Side-chain swaps in a nanobody designed against UPF0251 protein B4O97_04885

The target was the bacterial UPF0251 protein B4O97_04885.

Target sequence: MHNSEIPGSRKPGAPRKTRRYRPIGELRRFKPAGIPGSELKRQILHIDEFEAMRLCDLENLSQIEAAETMEVSRGTVQRLLLSGRAKVAGAILRGEMIILDEGEENDE

Starting nanobody, numbered sequentially along the chain: QVQLQESGGGLVQPGGSLRLSCAASGRSFSSYYMSWFRQAPGKEREFVATASGSLGITFYADSVQGRFTVSRDNAKNTVYLQMNSLKPEDTAVYYCAISRSFFNPERYAYWGQGTQVTVSS

Here is the predicted structure of the unmutated complex.
Amino acid sequence: MHNSEIPGSRKPGAPRKTRRYRPIGELRRFKPAGIPGSELKRQILHIDEFEAMRLCDLENLSQIEAAETMEVSRGTVQRLLLSGRAKVAGAILRGEMIILDEGEENDE
Amino acid sequence: QVQLQESGGGLVQPGGSLRLSCAASGRSFSSYYMSWFRQAPGKEREFVATASGSLGITFYADSVQGRFTVSRDNAKNTVYLQMNSLKPEDTAVYYCAISRSFFNPERYAYWGQGTQVTVSS
């Protein structure tokens, strides 16, 4: 594979050091209907937590297969799944807004 | 080793149609995002459409919603863009991108070389 990826980029916090295309970025918030987002508590779901869940829970890959796709260890996938699943279930139970956030990339 | 090749561009009149293809080789991409982007001269590259994973989940830029249809054939490792009701503002080089990241395709994507679409009378 040639050099289309940039390993090791350190983009802390909100999406300030990562590039985004506007229409895709508009899919970053999920909230209860009928309540303005300004009135809701926020649950940050990191993008890598979301991607682990997409690969394992939606696409039905094993954690090993997901780790290969994400270029991280299987243990990292397991931690992302545990954290991501708890955040989503908790946000639904508490009526919070889920915000998908780029955060720092997984550099294991 | 991974290679992406777009095809199907050309010159077309307003209101016409084109179908773009992007064939990937080197590995299977069935779990990846397969996307189309475009770049007109002097403008930044912009998102057009994505076919996500293997389940037929698609997303479109507002400017093309209802006119363009993205699809994929995972057995052929290929993503398609059916472009209908073309307008002069659709004139651009169209790139396919195959990425493991939904929100950061430039960082984690394989990119094709691009195919020119020109909509002009």
């Amino acid at each position: 594979m040639h050099n289309s990826e940039i390993p090791g980029s350190r983009k802390p916090g909100a999406p300030r050091k990562t590039r985004r295309y506007r229409p895709i970025g508009e899919l970053r918030r999920f909230k209860p209907a009928g309540i303005p987002g300004s009135e809701l508590k926020r649950q940050i779901l990191h993008i890598d937590e979301f991607e682990a869940m997409r690969l394992c829970d939606l696409e039905n890959l094993s954690q090993i297969e997901a780790a290969e796709t994400m270029e991280v260890s299987r243990g990292t996938v397991q931690r992302l799944l545990l954290s991501g699943r708890a955040k989503v279930a908790g946000a639904i139970l508490r009526g919070e807004m889920i915000i998908l956030d780029e955060g720092e990339e997984n550099d294991e | 080793q991974v290679q992406l090749q777009e095809s199907g561009g050309g010159l077309v009149q307003p209101g016409g149609s084109l179908r773009l293809s992007c064939a990937a080789s080197g590995r299977s991409f069935s779990s990846y995002y397969m996307s189309w982007f475009r770049q007109a001269p002097g403008k930044e590259r912009e998102f057009v459409a994505t076919a996500s994973g293997s389940l037929g989940i698609t997303f479109y830029a507002d400017s093309v919603q209802g006119r363009f249809t993205v699809s994929r054939d995972n057995a052929k490792n290929t993503v398609y863009l059916q472009m209908n009701s073309l307008k002069p503002e659709d004139t651009a080089v169209y790139y396919c991108a195959i990425s493991r990241s939904f929100f950061n395709p430039e960082r984690y994507a394989y990119w094709g070389q691009g195919t020119q679409v020109t909509v002009s009378s």

All structures and outcomes were computed, so they reflect predicted interface quality without support from any experiment.

1. The first mutant had proline in place of Phe103, a CDR3 residue of the binder that nestled among target Ile24, Arg28, Ile47, Phe50 and Leu100. By the score it was far inferior to the starting design, which remained the incumbent. No reliable binding pose emerged. Proline probably could not fill this largely hydrophobic site, and may also have distorted the loop.

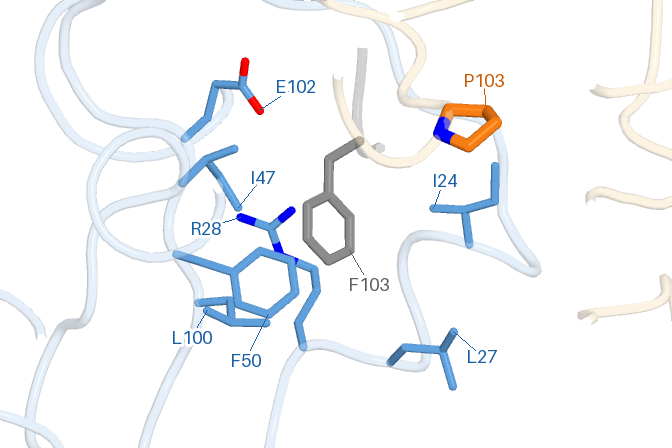
Proline in place of Phe103, laid onto the earlier design's pose near target Ile24, Ile47 and Phe50, with the old side chain gray, the new one orange and target residues blue. Here and below, any dashes link polar atoms that lie close in one sampled model; the text goes by what most predictions agree on, which may be fewer bonds.

2. Lysine went in place of Arg27, a CDR1 residue with no lasting target contact. The predicted effect was negative. Lysine found no steady partner either, but the binder shifted, losing its packing against target Pro23, its Phe102 contact with target Leu27 and its hydrogen bond to target Tyr21. Since the charge was conserved, an indirect effect on loop shape seemed plausible.

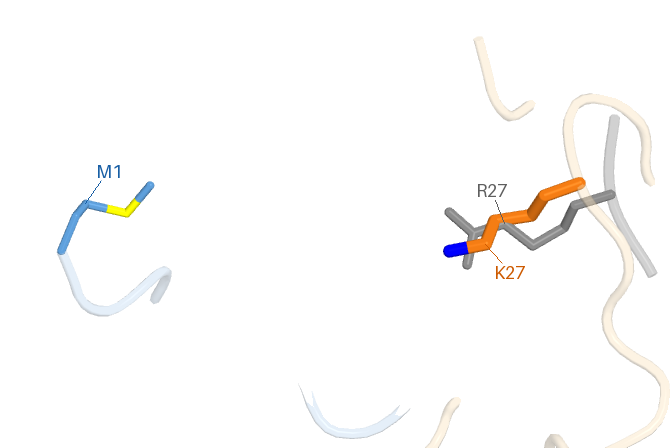
Lysine in place of Arg27, with target Met1.

3. Isoleucine was tried in place of Pro105, which rested against target Tyr21 from CDR3. The predicted effect was neutral, and the incumbent stayed. Isoleucine made no steady contact, and in the shifted pose binder Arg100 lost its hydrogen bond to the backbone of target Met70. The proline's packing appeared dispensable.

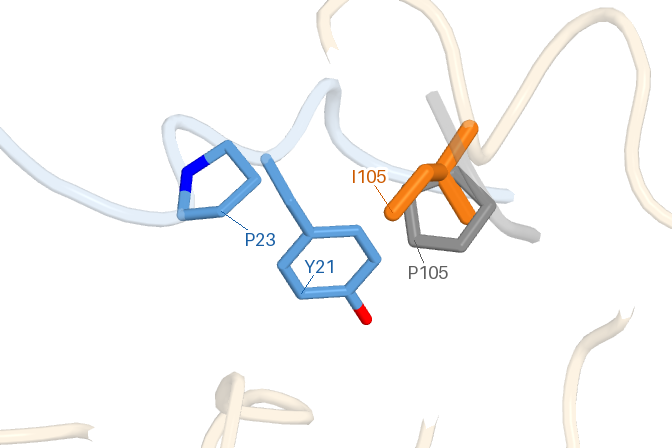
Isoleucine in place of Pro105, with target Tyr21 and Pro23.

4. This mutant combined alanine in place of Leu55 in CDR2 with three CDR3 swaps: glycine in place of Phe102, threonine in place of Glu106 and tryptophan in place of Tyr110. Leu55 had touched target Leu58, Phe102 had covered target Ile24 and Leu27, and Glu106 had hydrogen-bonded to target Tyr21, while Tyr110 had no regular partner. The combination was inferior by the score. Alanine and glycine only grazed the target, threonine and tryptophan held no contact, and the altered pose cost binder Arg107 its salt bridge. Lost hydrophobic surface may have contributed, although no swap was isolated.

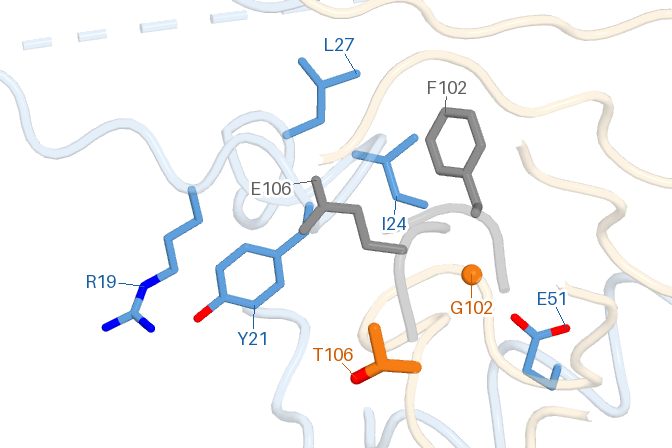
Glycine in place of Phe102 and threonine in place of Glu106, with target Tyr21, Ile24 and Leu27.

5. Arginine in place of Tyr33 came with glutamate in place of Leu55, alanine in place of Ser101 and phenylalanine in place of Tyr110. From CDR1, Tyr33 had packed against and hydrogen-bonded to target Glu51 and Arg54. Leu55 had met target Leu58, Ser101 had brushed target Glu51, and Tyr110 had been unengaged. The predicted effect was strongly negative, leaving no trustworthy pose. Arginine might have been repelled by target Arg54, and glutamate by target Glu59.

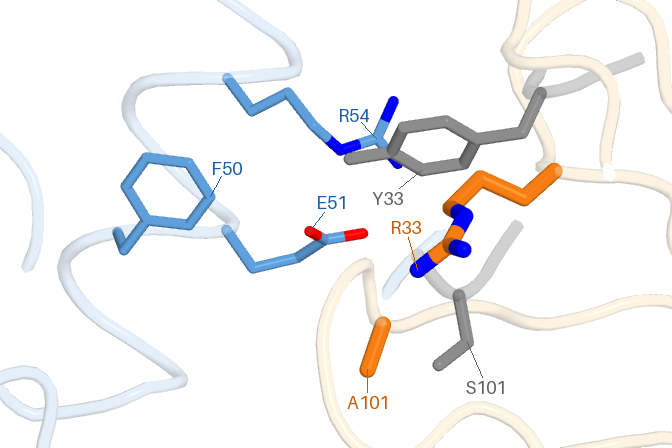
Arginine in place of Tyr33 and alanine in place of Ser101, with target Phe50, Glu51 and Arg54.

6. Three CDR2 swaps, aspartate in place of Ser52, alanine in place of Leu55 and serine in place of Phe59, accompanied arginine in place of Glu106. Ser52 had lightly touched target Arg54 and Glu59, and the others had contacted target Leu58, Leu27 and Tyr21, respectively. The mutant proved far inferior by the score and could not be placed with confidence. An acid near target Glu59, together with the loss of two hydrophobic side chains, offered a possible explanation.

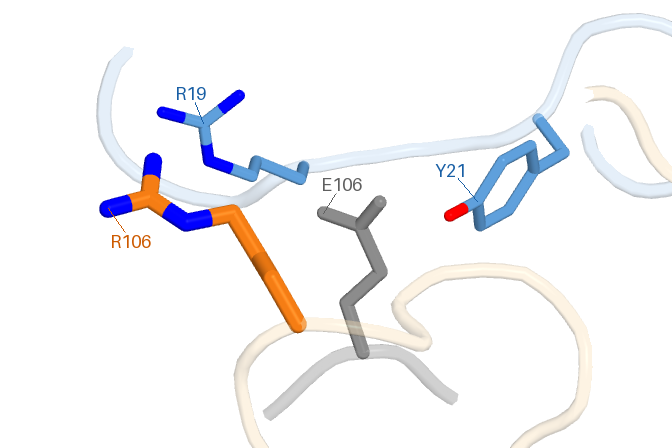
Arginine in place of Glu106, laid onto the earlier design's pose, with target Arg19 and Tyr21.

7. Proline was put in place of Gly53, a CDR2 residue in glancing contact with target Arg54 and Glu59. The swap had a large negative predicted effect, and the model settled on no dependable pose. Proline restricts the backbone far more than glycine does, and may have disturbed the turn that presented binder Ser54 for hydrogen bonding to target Glu59.

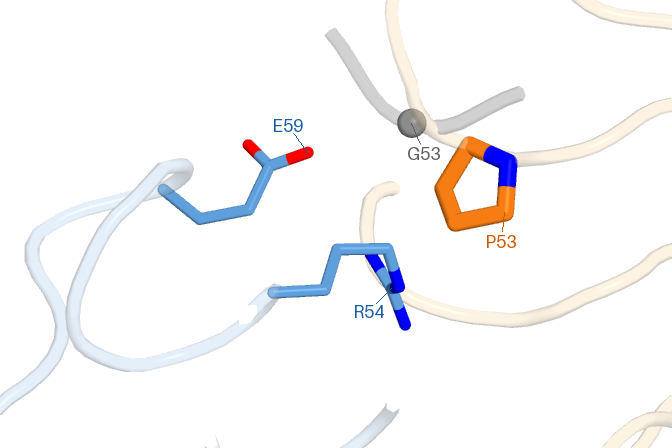
Proline in place of Gly53, with target Arg54 and Glu59.

8. The next mutant carried valine in place of Arg27, aspartate in place of Ser52, methionine in place of Arg100 and leucine in place of Phe102. The first two positions had made little or no contact. In CDR3, Arg100 had lain along target Thr69 and Met70 and formed a salt bridge with target Glu71, while Phe102 had touched target Ile24 and Leu27. By the score the result was far inferior. Without a credible pose, the missing salt bridge and the added acid remained only candidate causes.

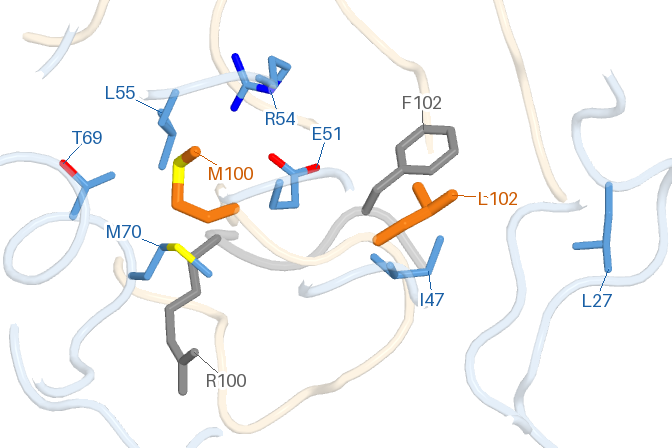
Methionine in place of Arg100 and leucine in place of Phe102, with target Leu27, Thr69 and Met70.

9. Phenylalanine in place of Leu55 was joined by lysine in place of Arg107, phenylalanine in place of Tyr108 and leucine in place of Tyr110. Leu55 had leaned on target Leu58, and Tyr110 had lacked a partner. Arg107 and Tyr108 of CDR3 had held target Glu105 by a salt bridge and a hydrogen bond, respectively. The predicted effect was strongly negative, and the pose became uncertain. Removing the Tyr108 hydroxyl or crowding position 55 could have contributed.

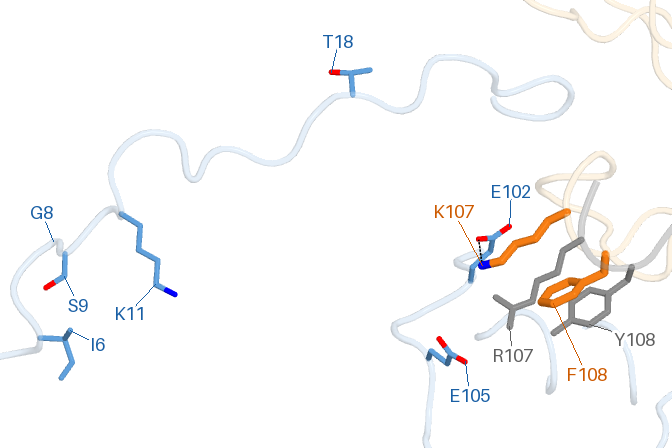
Lysine in place of Arg107 and phenylalanine in place of Tyr108, with target Glu102 and Glu105.

10. CDR3 received methionine in place of Ser101, leucine in place of Phe103, glutamine in place of Arg107 and arginine in place of Tyr110. Ser101 had skimmed target Glu51, Phe103 had occupied the site around target Ile47, Arg107 had paired with target Glu105, and Tyr110 had made no steady contact. This mutant was far inferior by the score. No convincing complex was modelled, so added bulk, altered packing and relocated charge could not be told apart as causes.

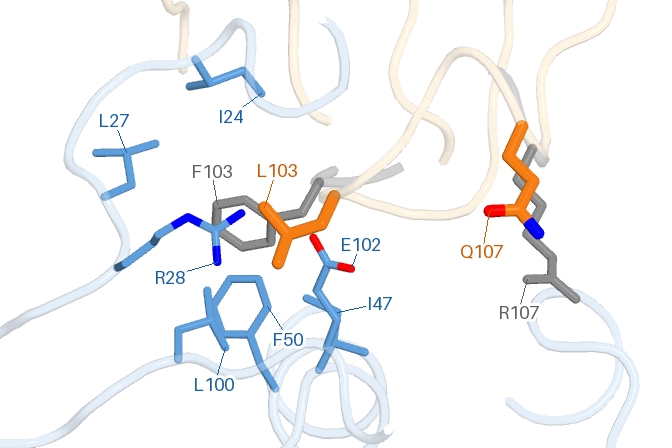
Leucine in place of Phe103 and glutamine in place of Arg107, with target Ile24, Ile47 and Phe50.

11. Tyrosine in place of Ser31 was combined with glycine in place of Arg100, phenylalanine in place of Asn104 and valine in place of Arg107. Ser31 of CDR1 had made a backbone hydrogen bond to target Arg54, Asn104 had grazed target Glu102 and Glu105, and the arginines had paired with target Glu71 and Glu105. A large negative effect was predicted, with no reliable pose. Removing both salt bridges while loosening CDR3 with a glycine was a plausible cause.

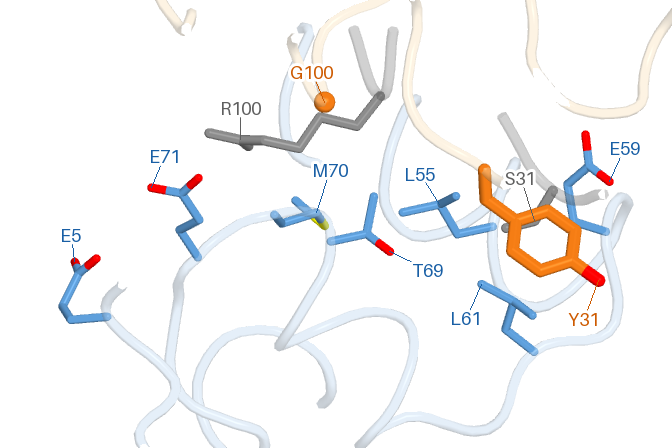
Tyrosine in place of Ser31 and glycine in place of Arg100, with target Glu59, Thr69, Met70 and Glu71.

12. Isoleucine in place of Ser52 came with tryptophan in place of Phe102, alanine in place of Pro105 and glycine in place of Ala109. Ser52 had just reached target Arg54 and Glu59, Phe102 had covered target Ile24 and Leu27, Pro105 had met target Tyr21, and Ala109 had been unengaged. The mutant was superior by the score and became the incumbent, carrying all four swaps forward. In a shifted pose, Ile52 packed against target Arg54 and Trp102 against target Ile24. Ala105 and Gly109 held no contact, and the hydrogen bond to target Tyr21 disappeared. The added packing on target Arg54 may have helped, but no single swap could be credited.

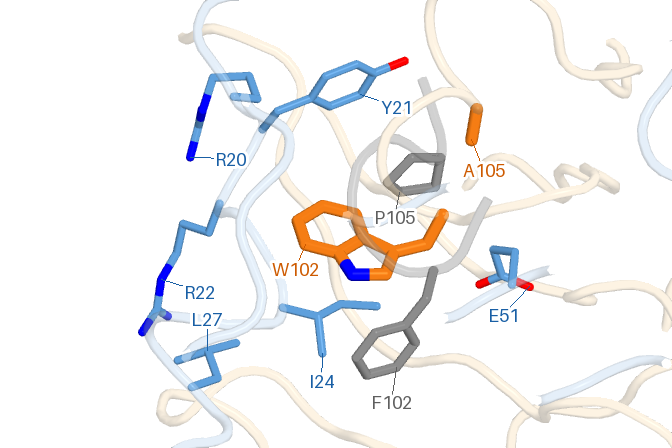
Tryptophan in place of Phe102 and alanine in place of Pro105, with target Tyr21, Ile24 and Leu27.

13. Isoleucine went in place of Phe59, a CDR2 residue that now lay against target Leu27 and Arg28. The mutant was about level by the score and was not retained. The pose moved, and isoleucine only brushed target Leu27, suggesting that the ring's contacts had contributed little.

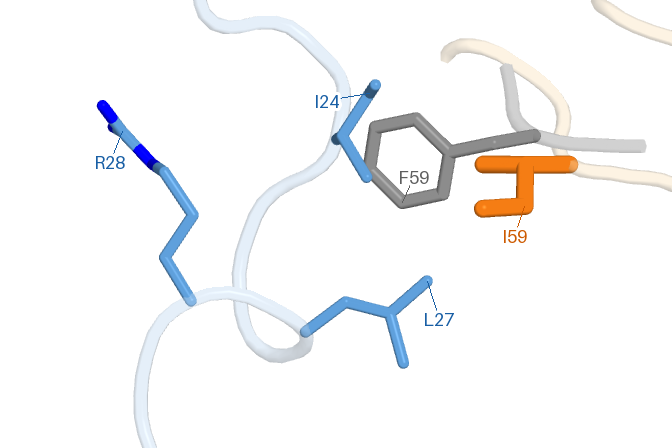
Isoleucine in place of Phe59, with target Ile24, Leu27 and Arg28.

14. Tyrosine was tried in place of Arg100, which in the incumbent ran along target Thr69, Met70 and Glu71 and formed a salt bridge with the last. The predicted effect was positive, and this mutant became the incumbent. With the pose adjusted, Tyr100 kept the contacts with target Thr69 and Met70, packed against target Glu51, hydrogen-bonded to target Asp48 and made a backbone hydrogen bond to target Arg54. A broad ring with a polar tip apparently more than repaid the lost salt bridge.

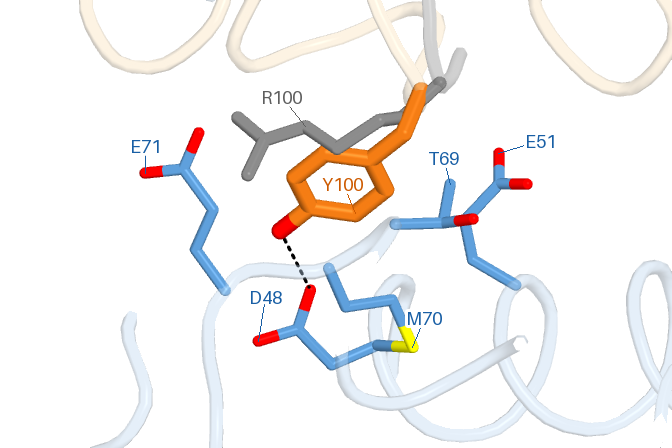
Tyrosine in place of Arg100, with target Asp48, Glu51, Thr69, Met70 and Glu71.

15. This mutant had asparagine in place of Tyr32, aspartate in place of Ser101, isoleucine in place of Trp102 and leucine in place of Tyr108. Tyr32 of CDR1 had rested on target Thr69, and Trp102 on target Ile24. Ser101 had grazed target Ile47 and Glu51, while Tyr108 no longer had a steady partner. By the score the mutant was far inferior. The binder shifted and Asp101 met target Ile47, but the other new side chains made only faint contacts. Lost aromatic packing and an acid near target Glu51 were likely liabilities.

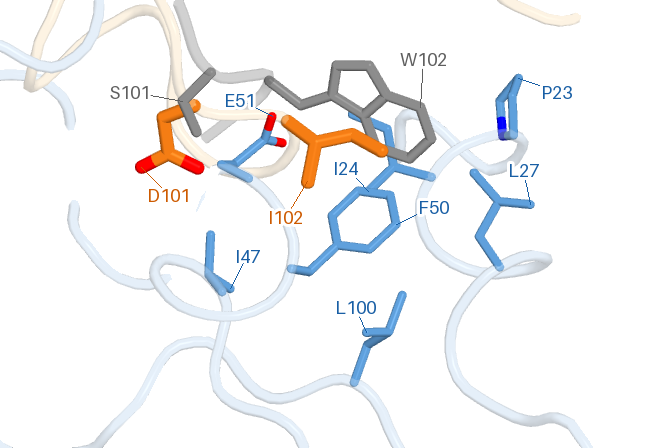
Isoleucine in place of Trp102 and aspartate in place of Ser101, with target Ile24, Ile47 and Glu51.

16. Aspartate was put in place of Tyr100, which had engaged target Asp48, Glu51, Arg54, Thr69 and Met70. The predicted effect was strongly negative. In the altered pose, aspartate retained only the contact with target Thr69. It was probably too short to span the site, and its charge was ill suited to the target's nearby acids.

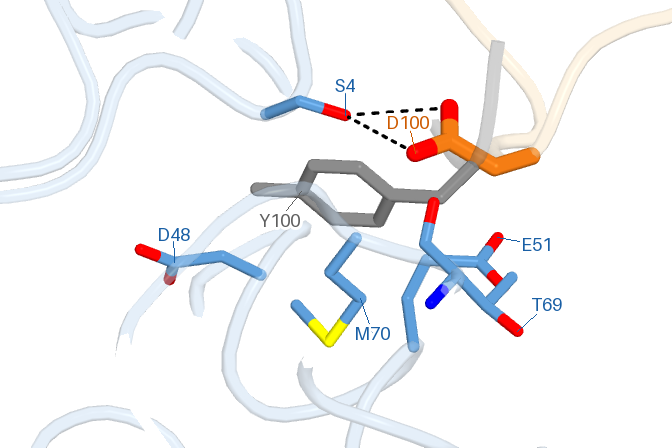
Aspartate in place of Tyr100, with target Asp48, Glu51, Thr69 and Met70.

17. Glycine in place of Ser30 and leucine in place of Gly53 accompanied asparagine in place of Tyr100 and tyrosine in place of Phe103. The first two positions had made little or no contact. Tyr100 had reached from target Asp48 to Met70, and Phe103 now lay among target Arg22, Arg28, Ile47 and Glu102. The combination was far inferior by the score. Asn100 engaged only target Thr69, while Tyr103 kept target Ile47 and Glu102 and hydrogen-bonded to target Arg20. The shifted binder gained a salt bridge to target Arg19, but CDR2 lost packing on target Arg54 and a backbone hydrogen bond to target Glu59. The new polar contacts seemingly could not offset the losses.

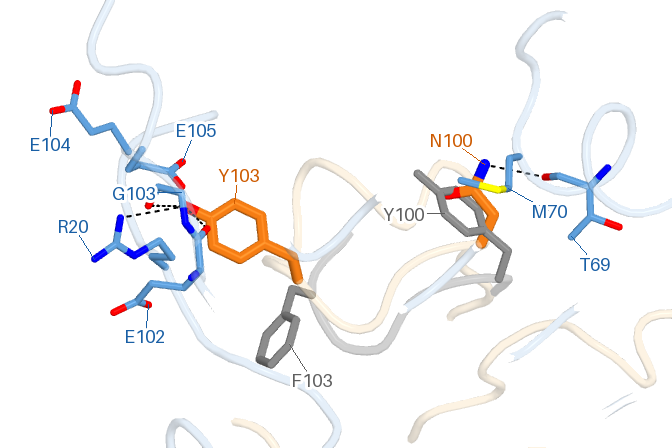
Tyrosine in place of Phe103 and asparagine in place of Tyr100, with target Arg20, Thr69 and Glu102.

18. Leucine alone went in place of Phe103, whose ring touched target Arg22, Arg28, Ile47 and Glu102. The predicted effect was neutral, and the incumbent stood. Leucine kept only the contact with target Ile47, while a shift in pose let binder Ser101 hydrogen-bond to target Glu51. In this background, a sizeable hydrophobic side chain seemed sufficient, perhaps helped by the new bond.

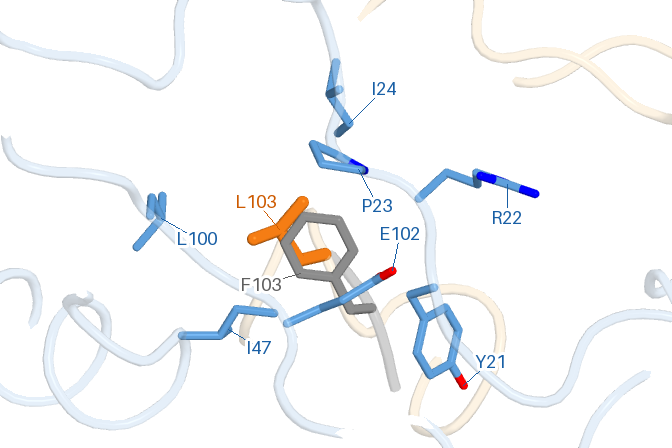
Leucine in place of Phe103, with target Arg22, Ile47 and Glu102.

The best design overall was mutant 14, with isoleucine in place of Ser52, tyrosine in place of Arg100, tryptophan in place of Phe102, alanine in place of Pro105 and glycine in place of Ala109. It was far superior to the starting design by the score, and its interface was predicted with moderate confidence.

Final sequence: QVQLQESGGGLVQPGGSLRLSCAASGRSFSSYYMSWFRQAPGKEREFVATAIGSLGITFYADSVQGRFTVSRDNAKNTVYLQMNSLKPEDTAVYYCAISYSWFNAERYGYWGQGTQVTVSS

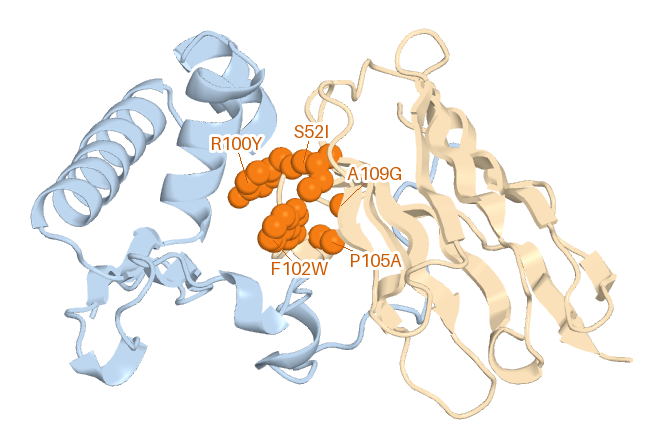
The whole final complex, with the target pale blue, the binder pale orange and the side chains that differ from the start shown as orange spheres.

The predictions favored a binder that met the target's charged helical surface with both packing and hydrogen bonds. The clearest case was tyrosine at binder position 100, which reached target Asp48 while covering target Glu51, Thr69 and Met70. Around it, binder Tyr32 rested on target Thr69, binder Tyr33 and Ile52 converged on target Arg54, binder Ser54 hydrogen-bonded to target Glu59, and binder Leu55 met target Leu58. The target's hydrophobic Ile24 and Ile47 were best served by an aromatic residue at binder position 102 and by phenylalanine or leucine at 103. Of these preferences, only those at 100 and 103 were tested by single swaps. Binder positions 59 and 105 were more tolerant, each accepting isoleucine.

The predictions disfavored proline at binder positions 53 and 103, aspartate at 100 and, for reasons no direct contact explained, lysine at 27. With less certainty, since the swaps came in groups, they also argued against acids at 52, 55 or 101, close to the target's own carboxylates, and against giving up the aromatic rings at 32, 33 and 102.